The target is a bacterial SRPBCC family protein.

Target sequence: MTTVYFSKVLNAPLPQVWEVVSDFGSLPTWFPFVTASELTPAGASHQVGAVRTNQIDNGTEVVEKLTELSDRHHRISYDVIGGDAPVRDYSATLTVYEVSDTATCFVTWTASFDAVGDAESIAAWVRNGIFRDCLAALEEALLPTAEMS

Starting binder sequence: DDEDLEEVEEELIELFEEYQSLKDPDERREYLKELARRVMELYENGKISNSAIFAAFALLYAFAYAAEEKQ

Backbone model:
């Protein structure tokens, strides 16, 4: 059992961040290397048990199942159930907390899995290549632009 | 830059080829760890993309899984 934890304060208000991360089909909007995410059933963005099939820009795919979605607690959990990911029994949870003093939010992202191969390096990739870097991309995507107003 | 990316890709190919030439199971497992560390180092230094590291780790997973099946 390998575990990963990452956390970050995002310079964006909780409702904006939660709207994106709670939409199970939203990965292409904030994961730079995901080109498409197809839901089964179609349109089931907030339905526990829904499956997303994520197309990676290198031609591989990762299939994930939504296992928990709590609007009250701003928490989403999911499992990897198929595709080309280099992990077994992978479960993850992302939670968003309000930082009321600054109108920002504090995001935690955890995973547990069995690594095949070098667990330390795979955990570093999950923590830094996925959690850290995709949250940074999410924050950048939510920054206001003059042309978008 | 395109030249830097091509050089890194060639290095990764050579490292995977060296892995394939190793005979001893313990040496192969240790080399997979070194390869994974090198791939992660390249990513952190901005030399390879996230999708390239994804593909490299998927390949390392396949090699490690195949080695476990042979043992």
């Amino acid at each position: 059992m390998t575990t990963v934890y990452f956390s970050k304060v995002l310079n964006a208000p909780l409702p904006q961040v939660w709207e994106v991360v709670s939409d199970f089909g939203s990965l292409p909007t904030w994961f730079p290397f995901v080109t498409a995410s197809e839901l089964t059933p179609a349109g089931a963005s907030h339905q526990v048990g829904a499956v997303r099939t994520n197309q990676i820009d290198n031609g591989t795919e990762v299939v994930e199942k939504l296992t928990e979605l709590s609007d009250r607690h701003h928490r989403i959990s999911y499992d990897v159930i198929g595709g080309d990911a280099p992990v077994r029994d992978y479960s993850a949870t992302l939670t968003v907390y309000e930082v009321s003093d600054t109108a920002t939010c504090f995001v935690t992202w955890t995973a547990s899995f069995d690594a095949v191969g070098d667990a330390e390096s795979i955990a570093a990739w999950v923590r830094n290549g996925i959690f850290r870097d995709c949250l940074a991309a999410l924050e950048e995507a939510l920054l206001p632009t003059a042309e978008m107003s | 830059d395109d030249e830097d990316l091509e050089e890194v890709e060639e290095e990764l190919i050579e490292l995977f080829e060296e892995y394939q030439s190793l005979k001893d199971p313990d040496e192969r497992r240790e080399y997979l760890k070194e390869l994974a560390r090198r791939v992660m180092e390249l990513y952190e230094n901005g030399k390879i993309s996230n999708s390239a590291i994804f593909a490299a780790f998927a390949l390392l997973y396949a090699f490690a899984y195949a080695a476990e099946e042979k043992q």

All structures and outcomes here are computed predictions, and none has been measured.

## Design 1: N50L

What happens when leucine replaces Asn50 in the binder's third helix? N50L underperforms the reference, the best design so far, which here is the starting sequence. Neither is placed reliably on the target, so contacts cannot explain the cost of trading a polar amide for a hydrocarbon.

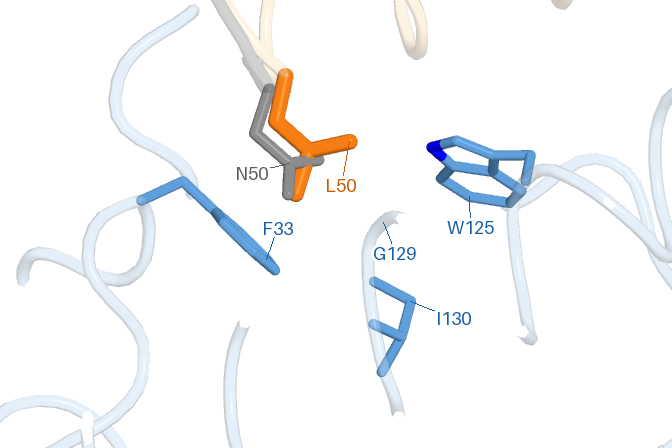
N50L near target Phe33, Trp125, Gly129 and Ile130, with the old side chain gray, the new one orange and target residues blue. Only one of the repeated predictions is pictured each time, with dashes for its possible hydrogen bonds; the description keeps to bonds found in a majority of the models.

## Design 2: Y61H

How does histidine compare with Tyr61, further along that helix? Y61H performs on a par with the reference in silico. The ring becomes smaller and more polar, but the binder's placement remains uncertain.

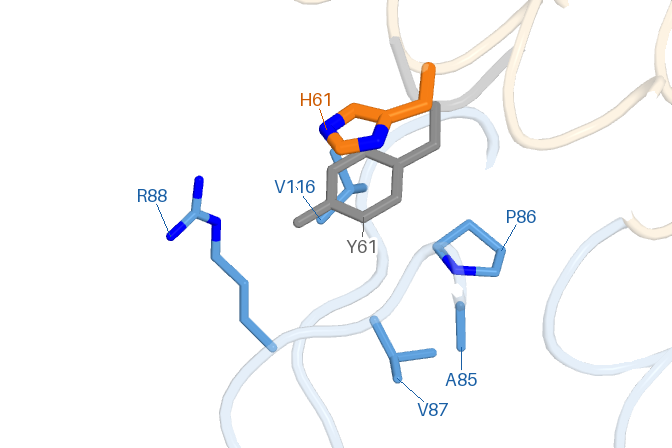
Y61H beside target Pro86, Val87 and Val116.

## Design 3: Y61F

What if Tyr61 loses only its hydroxyl? Y61F also matches the reference. This design does settle on the target, with Phe61 against the target's Pro86 and Val116, nonpolar partners suited to an aromatic ring. That brings no overall gain, and Tyr61 stays.

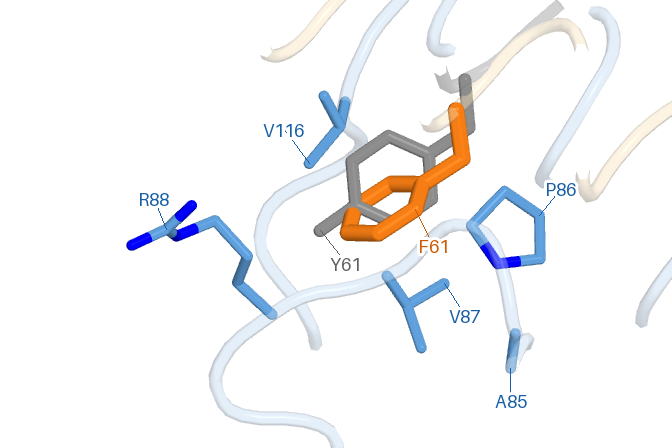
Y61F beside target Pro86, Val87 and Val116.

## Design 4: M40D

How does aspartate fare in place of Met40, in the binder's second helix? M40D underperforms in silico. A long nonpolar side chain becomes short and charged, but neither design has a dependable interface to explain the decline.

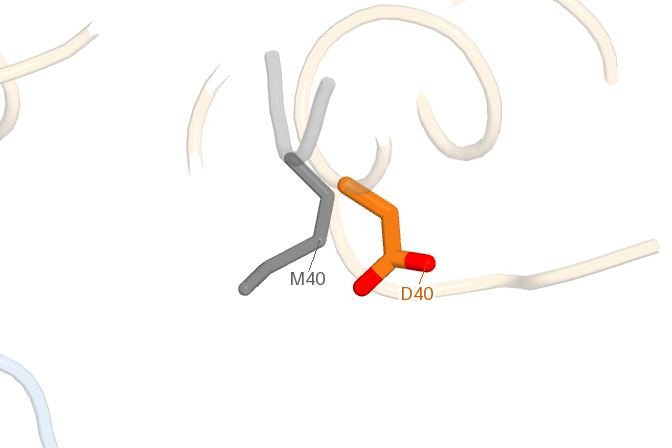
M40D, with the old binder overlaid on the new pose and no target residue close enough to draw.

## Design 5: F54I

What does isoleucine do in place of Phe54, in the third helix? The reference outperforms F54I in silico. Both residues are hydrophobic, so ring size or flatness may matter, although neither complex is defined well enough to show it.

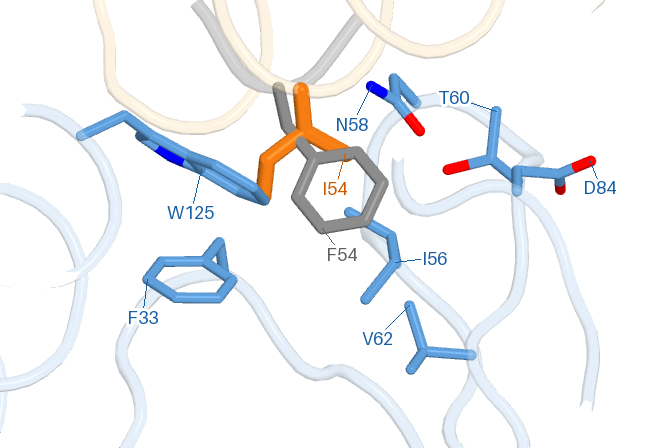
F54I among target Ile56, Val62 and Trp125.

## Design 6: F54Y

And tyrosine at the same position? F54Y comes out level with the reference. Placement is still uncertain, but the contrast with isoleucine suggests that the aromatic ring is useful and an added hydroxyl tolerable.

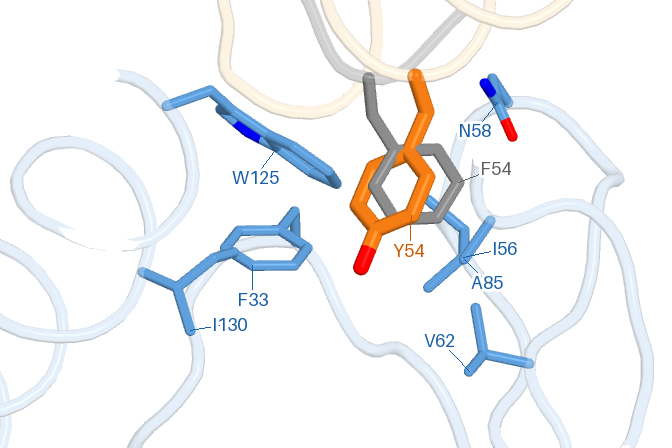
F54Y among target Ile56, Val62 and Trp125.

## Design 7: Y65H

What follows from replacing Tyr65, late in the third helix, with histidine? Y65H outperforms the reference in silico and takes its place. The binder now has a defined position on the target, yet His65 makes no lasting contact with it. The benefit may be indirect, as the contacts do not account for it.

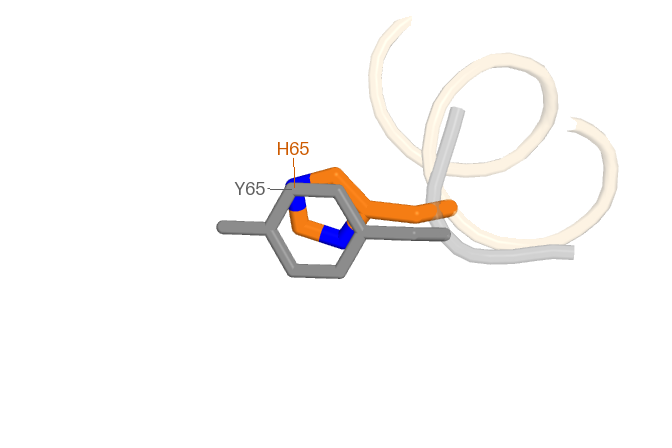
Y65H, with the old binder overlaid on the new pose and no target residue close enough to draw.

## Design 8: F54D

With His65 in place, what does aspartate do at position 54? F54D underperforms by a wide margin. In the reference, Phe54 nestles among the target's Ile56, Val62, Asp84, Ala85 and Trp125, whereas the variant cannot be placed reliably. A small carboxylate probably fails to fill this largely nonpolar site and is costly to bury there.

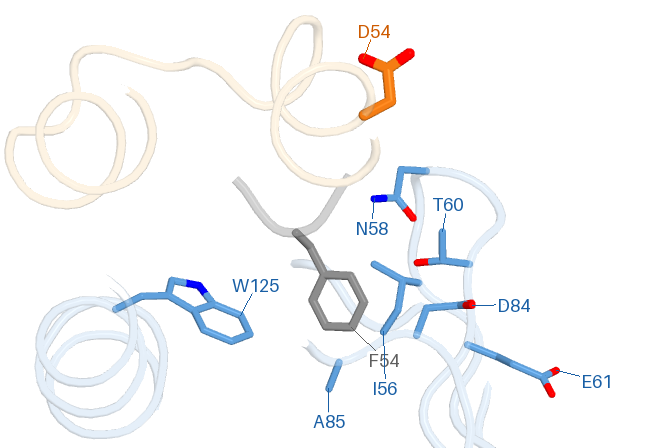
F54D overlaid near target Ile56, Asp84, Ala85 and Trp125.

## Design 9: E44L

What is the effect of leucine in place of Glu44, in the second helix? E44L heavily underperforms in silico. Glu44 forms a hydrogen bond to the target's Asn128 and a salt bridge with its Arg132. Leucine's side chain can make neither, which likely explains why the predicted complex becomes uncertain.

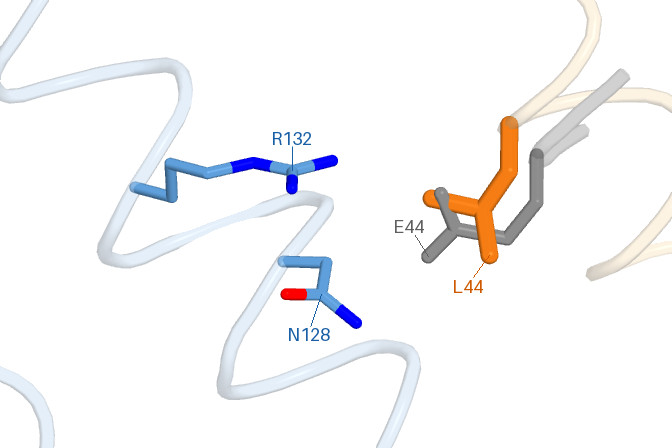
E44L beside target Asn128 and Arg132.

## Design 10: N50Q

How does the binder respond when Asn50 lengthens to glutamine? N50Q outperforms in silico and becomes the reference, keeping His65. Asn50 touches the target's Phe33 and hydrogen-bonds to Trp125 and the backbone of Gly129. Gln50 retains the Phe33 and Gly129 interactions but gives up the bond to Trp125.

Elsewhere, binder Tyr61 gains contact with target Pro86 and Val87, and binder Ala64 with target Val116, while binder Ser51 stops packing against target Asn58. The longer amide may let the helix seat better while preserving a backbone hydrogen bond that leucine could not offer.

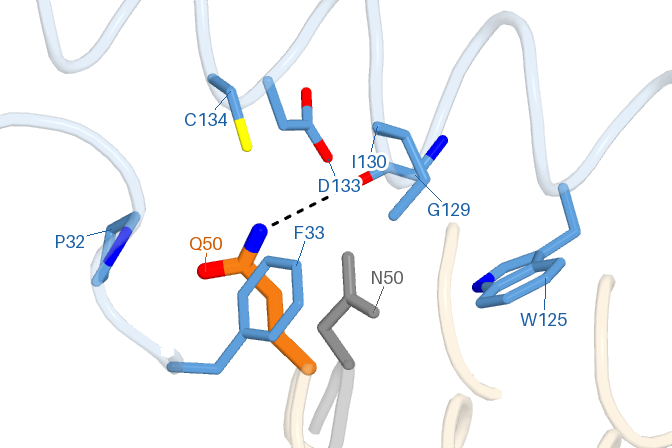
N50Q near target Phe33, Trp125 and Gly129.

## Design 11: I53L

Does it matter whether position 53, in the third helix, is isoleucine or leucine? I53L ties with the reference in silico. Both isomers lean on the target's Trp125, which seems to accept either hydrophobic shape. Binder Phe54 picks up contact with target Asp84 to no overall benefit, and Ile53 stays.

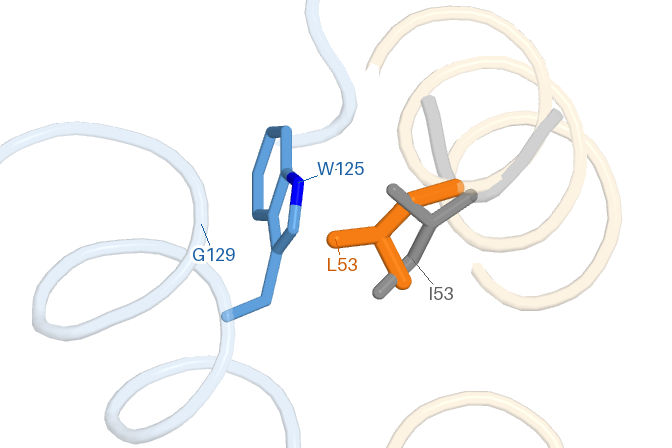
I53L beside target Trp125 and Gly129.

## Design 12: M40D

How does aspartate at position 40 fare alongside His65 and Gln50? M40D underperforms again, this time severely. Met40 lies against the target's Ala124 and Trp125, while the Asp40 design has no trustworthy placement. Lost packing, a poorly accommodated charge or both could be responsible.

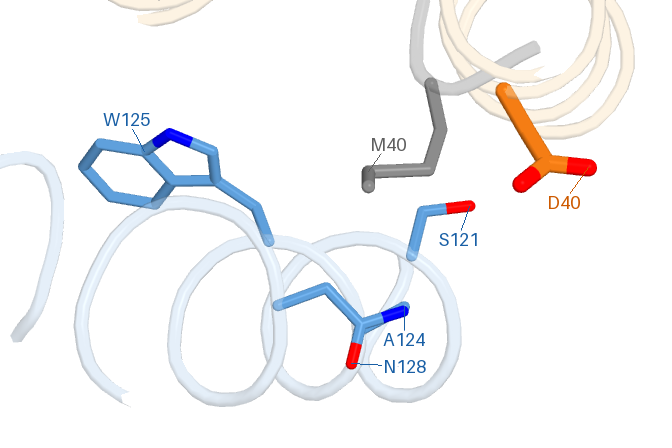
M40D overlaid near target Ser121, Ala124 and Trp125.

## Design 13: M40N

What about asparagine there? M40N far outperforms the reference in silico and is carried forward. Methionine's packing against target Ala124 and Trp125 gives way to a hydrogen bond from Asn40 to the backbone of target Ser121. The gain comes even though binder Glu44 loses its hydrogen bond to target Asn128.

Asparagine and aspartate are nearly the same size, so lost bulk alone is unlikely to explain aspartate's result. A neutral amide can donate a hydrogen bond to a backbone carbonyl, whereas a carboxylate cannot, which plausibly separates them.

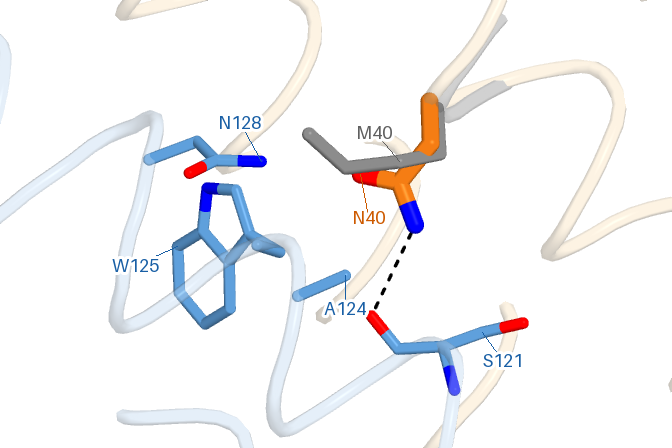
M40N near target Ser121, Ala124 and Trp125.

## Design 14: F54D

With Asn40 present, how does aspartate at position 54 compare? F54D once more underperforms by a large margin. Phe54 now sits among the target's Ile56, Val62, Pro86 and Trp125, and the substitution leaves the binder without a reliable position. The gains elsewhere apparently cannot make up for this hydrophobic anchor.

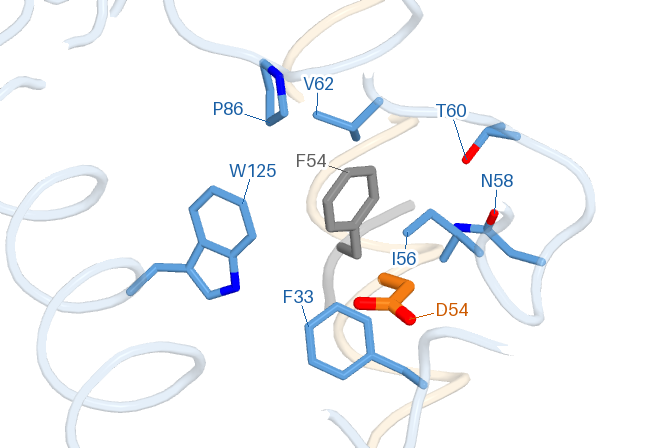
F54D overlaid near target Ile56, Val62, Pro86 and Trp125.

## Design 15: Y61F

What does removing the Tyr61 hydroxyl do in this background? Y61F neither outperforms nor underperforms in silico. Both rings rest on the target's Pro86, Val87 and Val116, suggesting that the hydroxyl adds little. Binder Gln50 gains contact with target Pro32, but the reference stands.

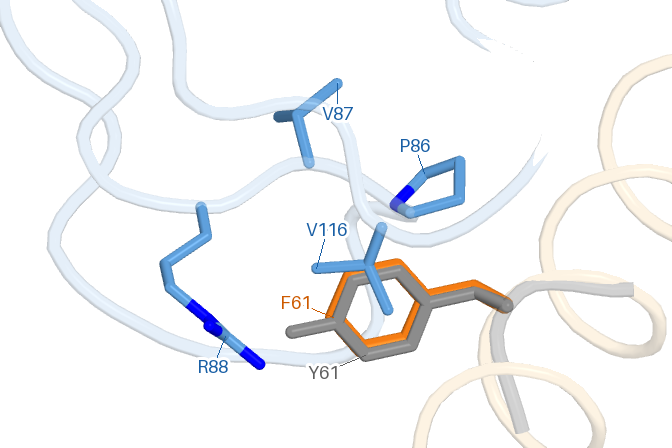
Y61F beside target Pro86, Val87 and Val116.

## Design 16: E6K

What comes of reversing the charge at Glu6, in the binder's first helix? E6K performs about as well as the reference. Neither side chain consistently touches the target, which probably explains the indifference. New contacts from binder Gln50 to target Pro32 and binder Phe54 to target Phe33 bring no advantage, and Glu6 stays.

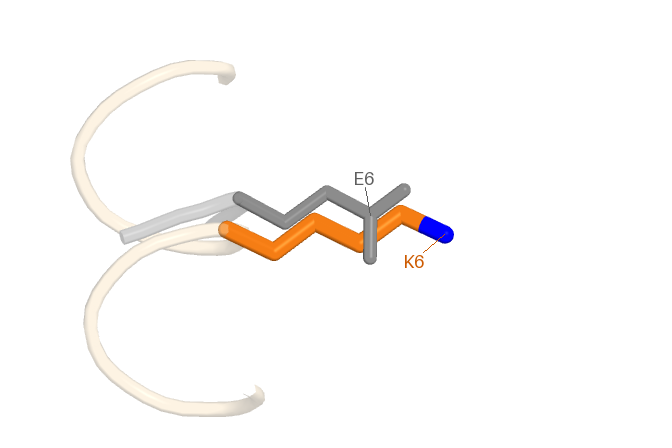
E6K, with no target residue close enough to draw.

## The final binder

Design 13 is the best overall. Carrying Y65H, N50Q and M40N, it far outperforms the starting binder in silico, and its interface is predicted with confidence.

Final binder sequence: DDEDLEEVEEELIELFEEYQSLKDPDERREYLKELARRVNELYENGKISQSAIFAAFALLYAFAHAAEEKQ

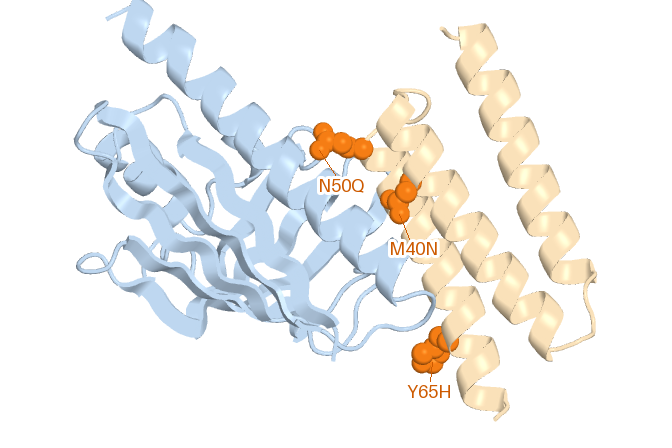
The final complex, with the target pale blue, the binder pale orange and side chains that differ from the start as orange spheres.

## What this target wants

The predictions favor a hydrophobic face on the binder's third helix. Position 54 calls for an aromatic ring against target Ile56, Val62, Pro86 and Trp125. Ile53 or Leu53 suits target Trp125, and Tyr61 or Phe61 covers target Pro86, Val87 and Val116. Binder Phe57 also meets target Pro86, Ser121, Ile122 and Trp125, and binder Ala64 meets target Val116, though neither is varied here.

Around that face, the predictions favor neutral amides that reach the target's backbone: Asn40 to target Ser121 and Gln50 to target Gly129. They also favor keeping Glu44 opposite target Arg132. Untested polar links join binder Tyr43 to target Asp133, binder Glu68 to target Arg88, and the backbone of binder Ser51 to target Asn58. Histidine is preferred to tyrosine at binder position 65, for reasons the contacts leave open.

The substitutions predicted to do most harm are aspartate at binder positions 40 and 54 and leucine at 44. Leucine at 50 and isoleucine at 54 are also best avoided, although that evidence comes from complexes of uncertain structure.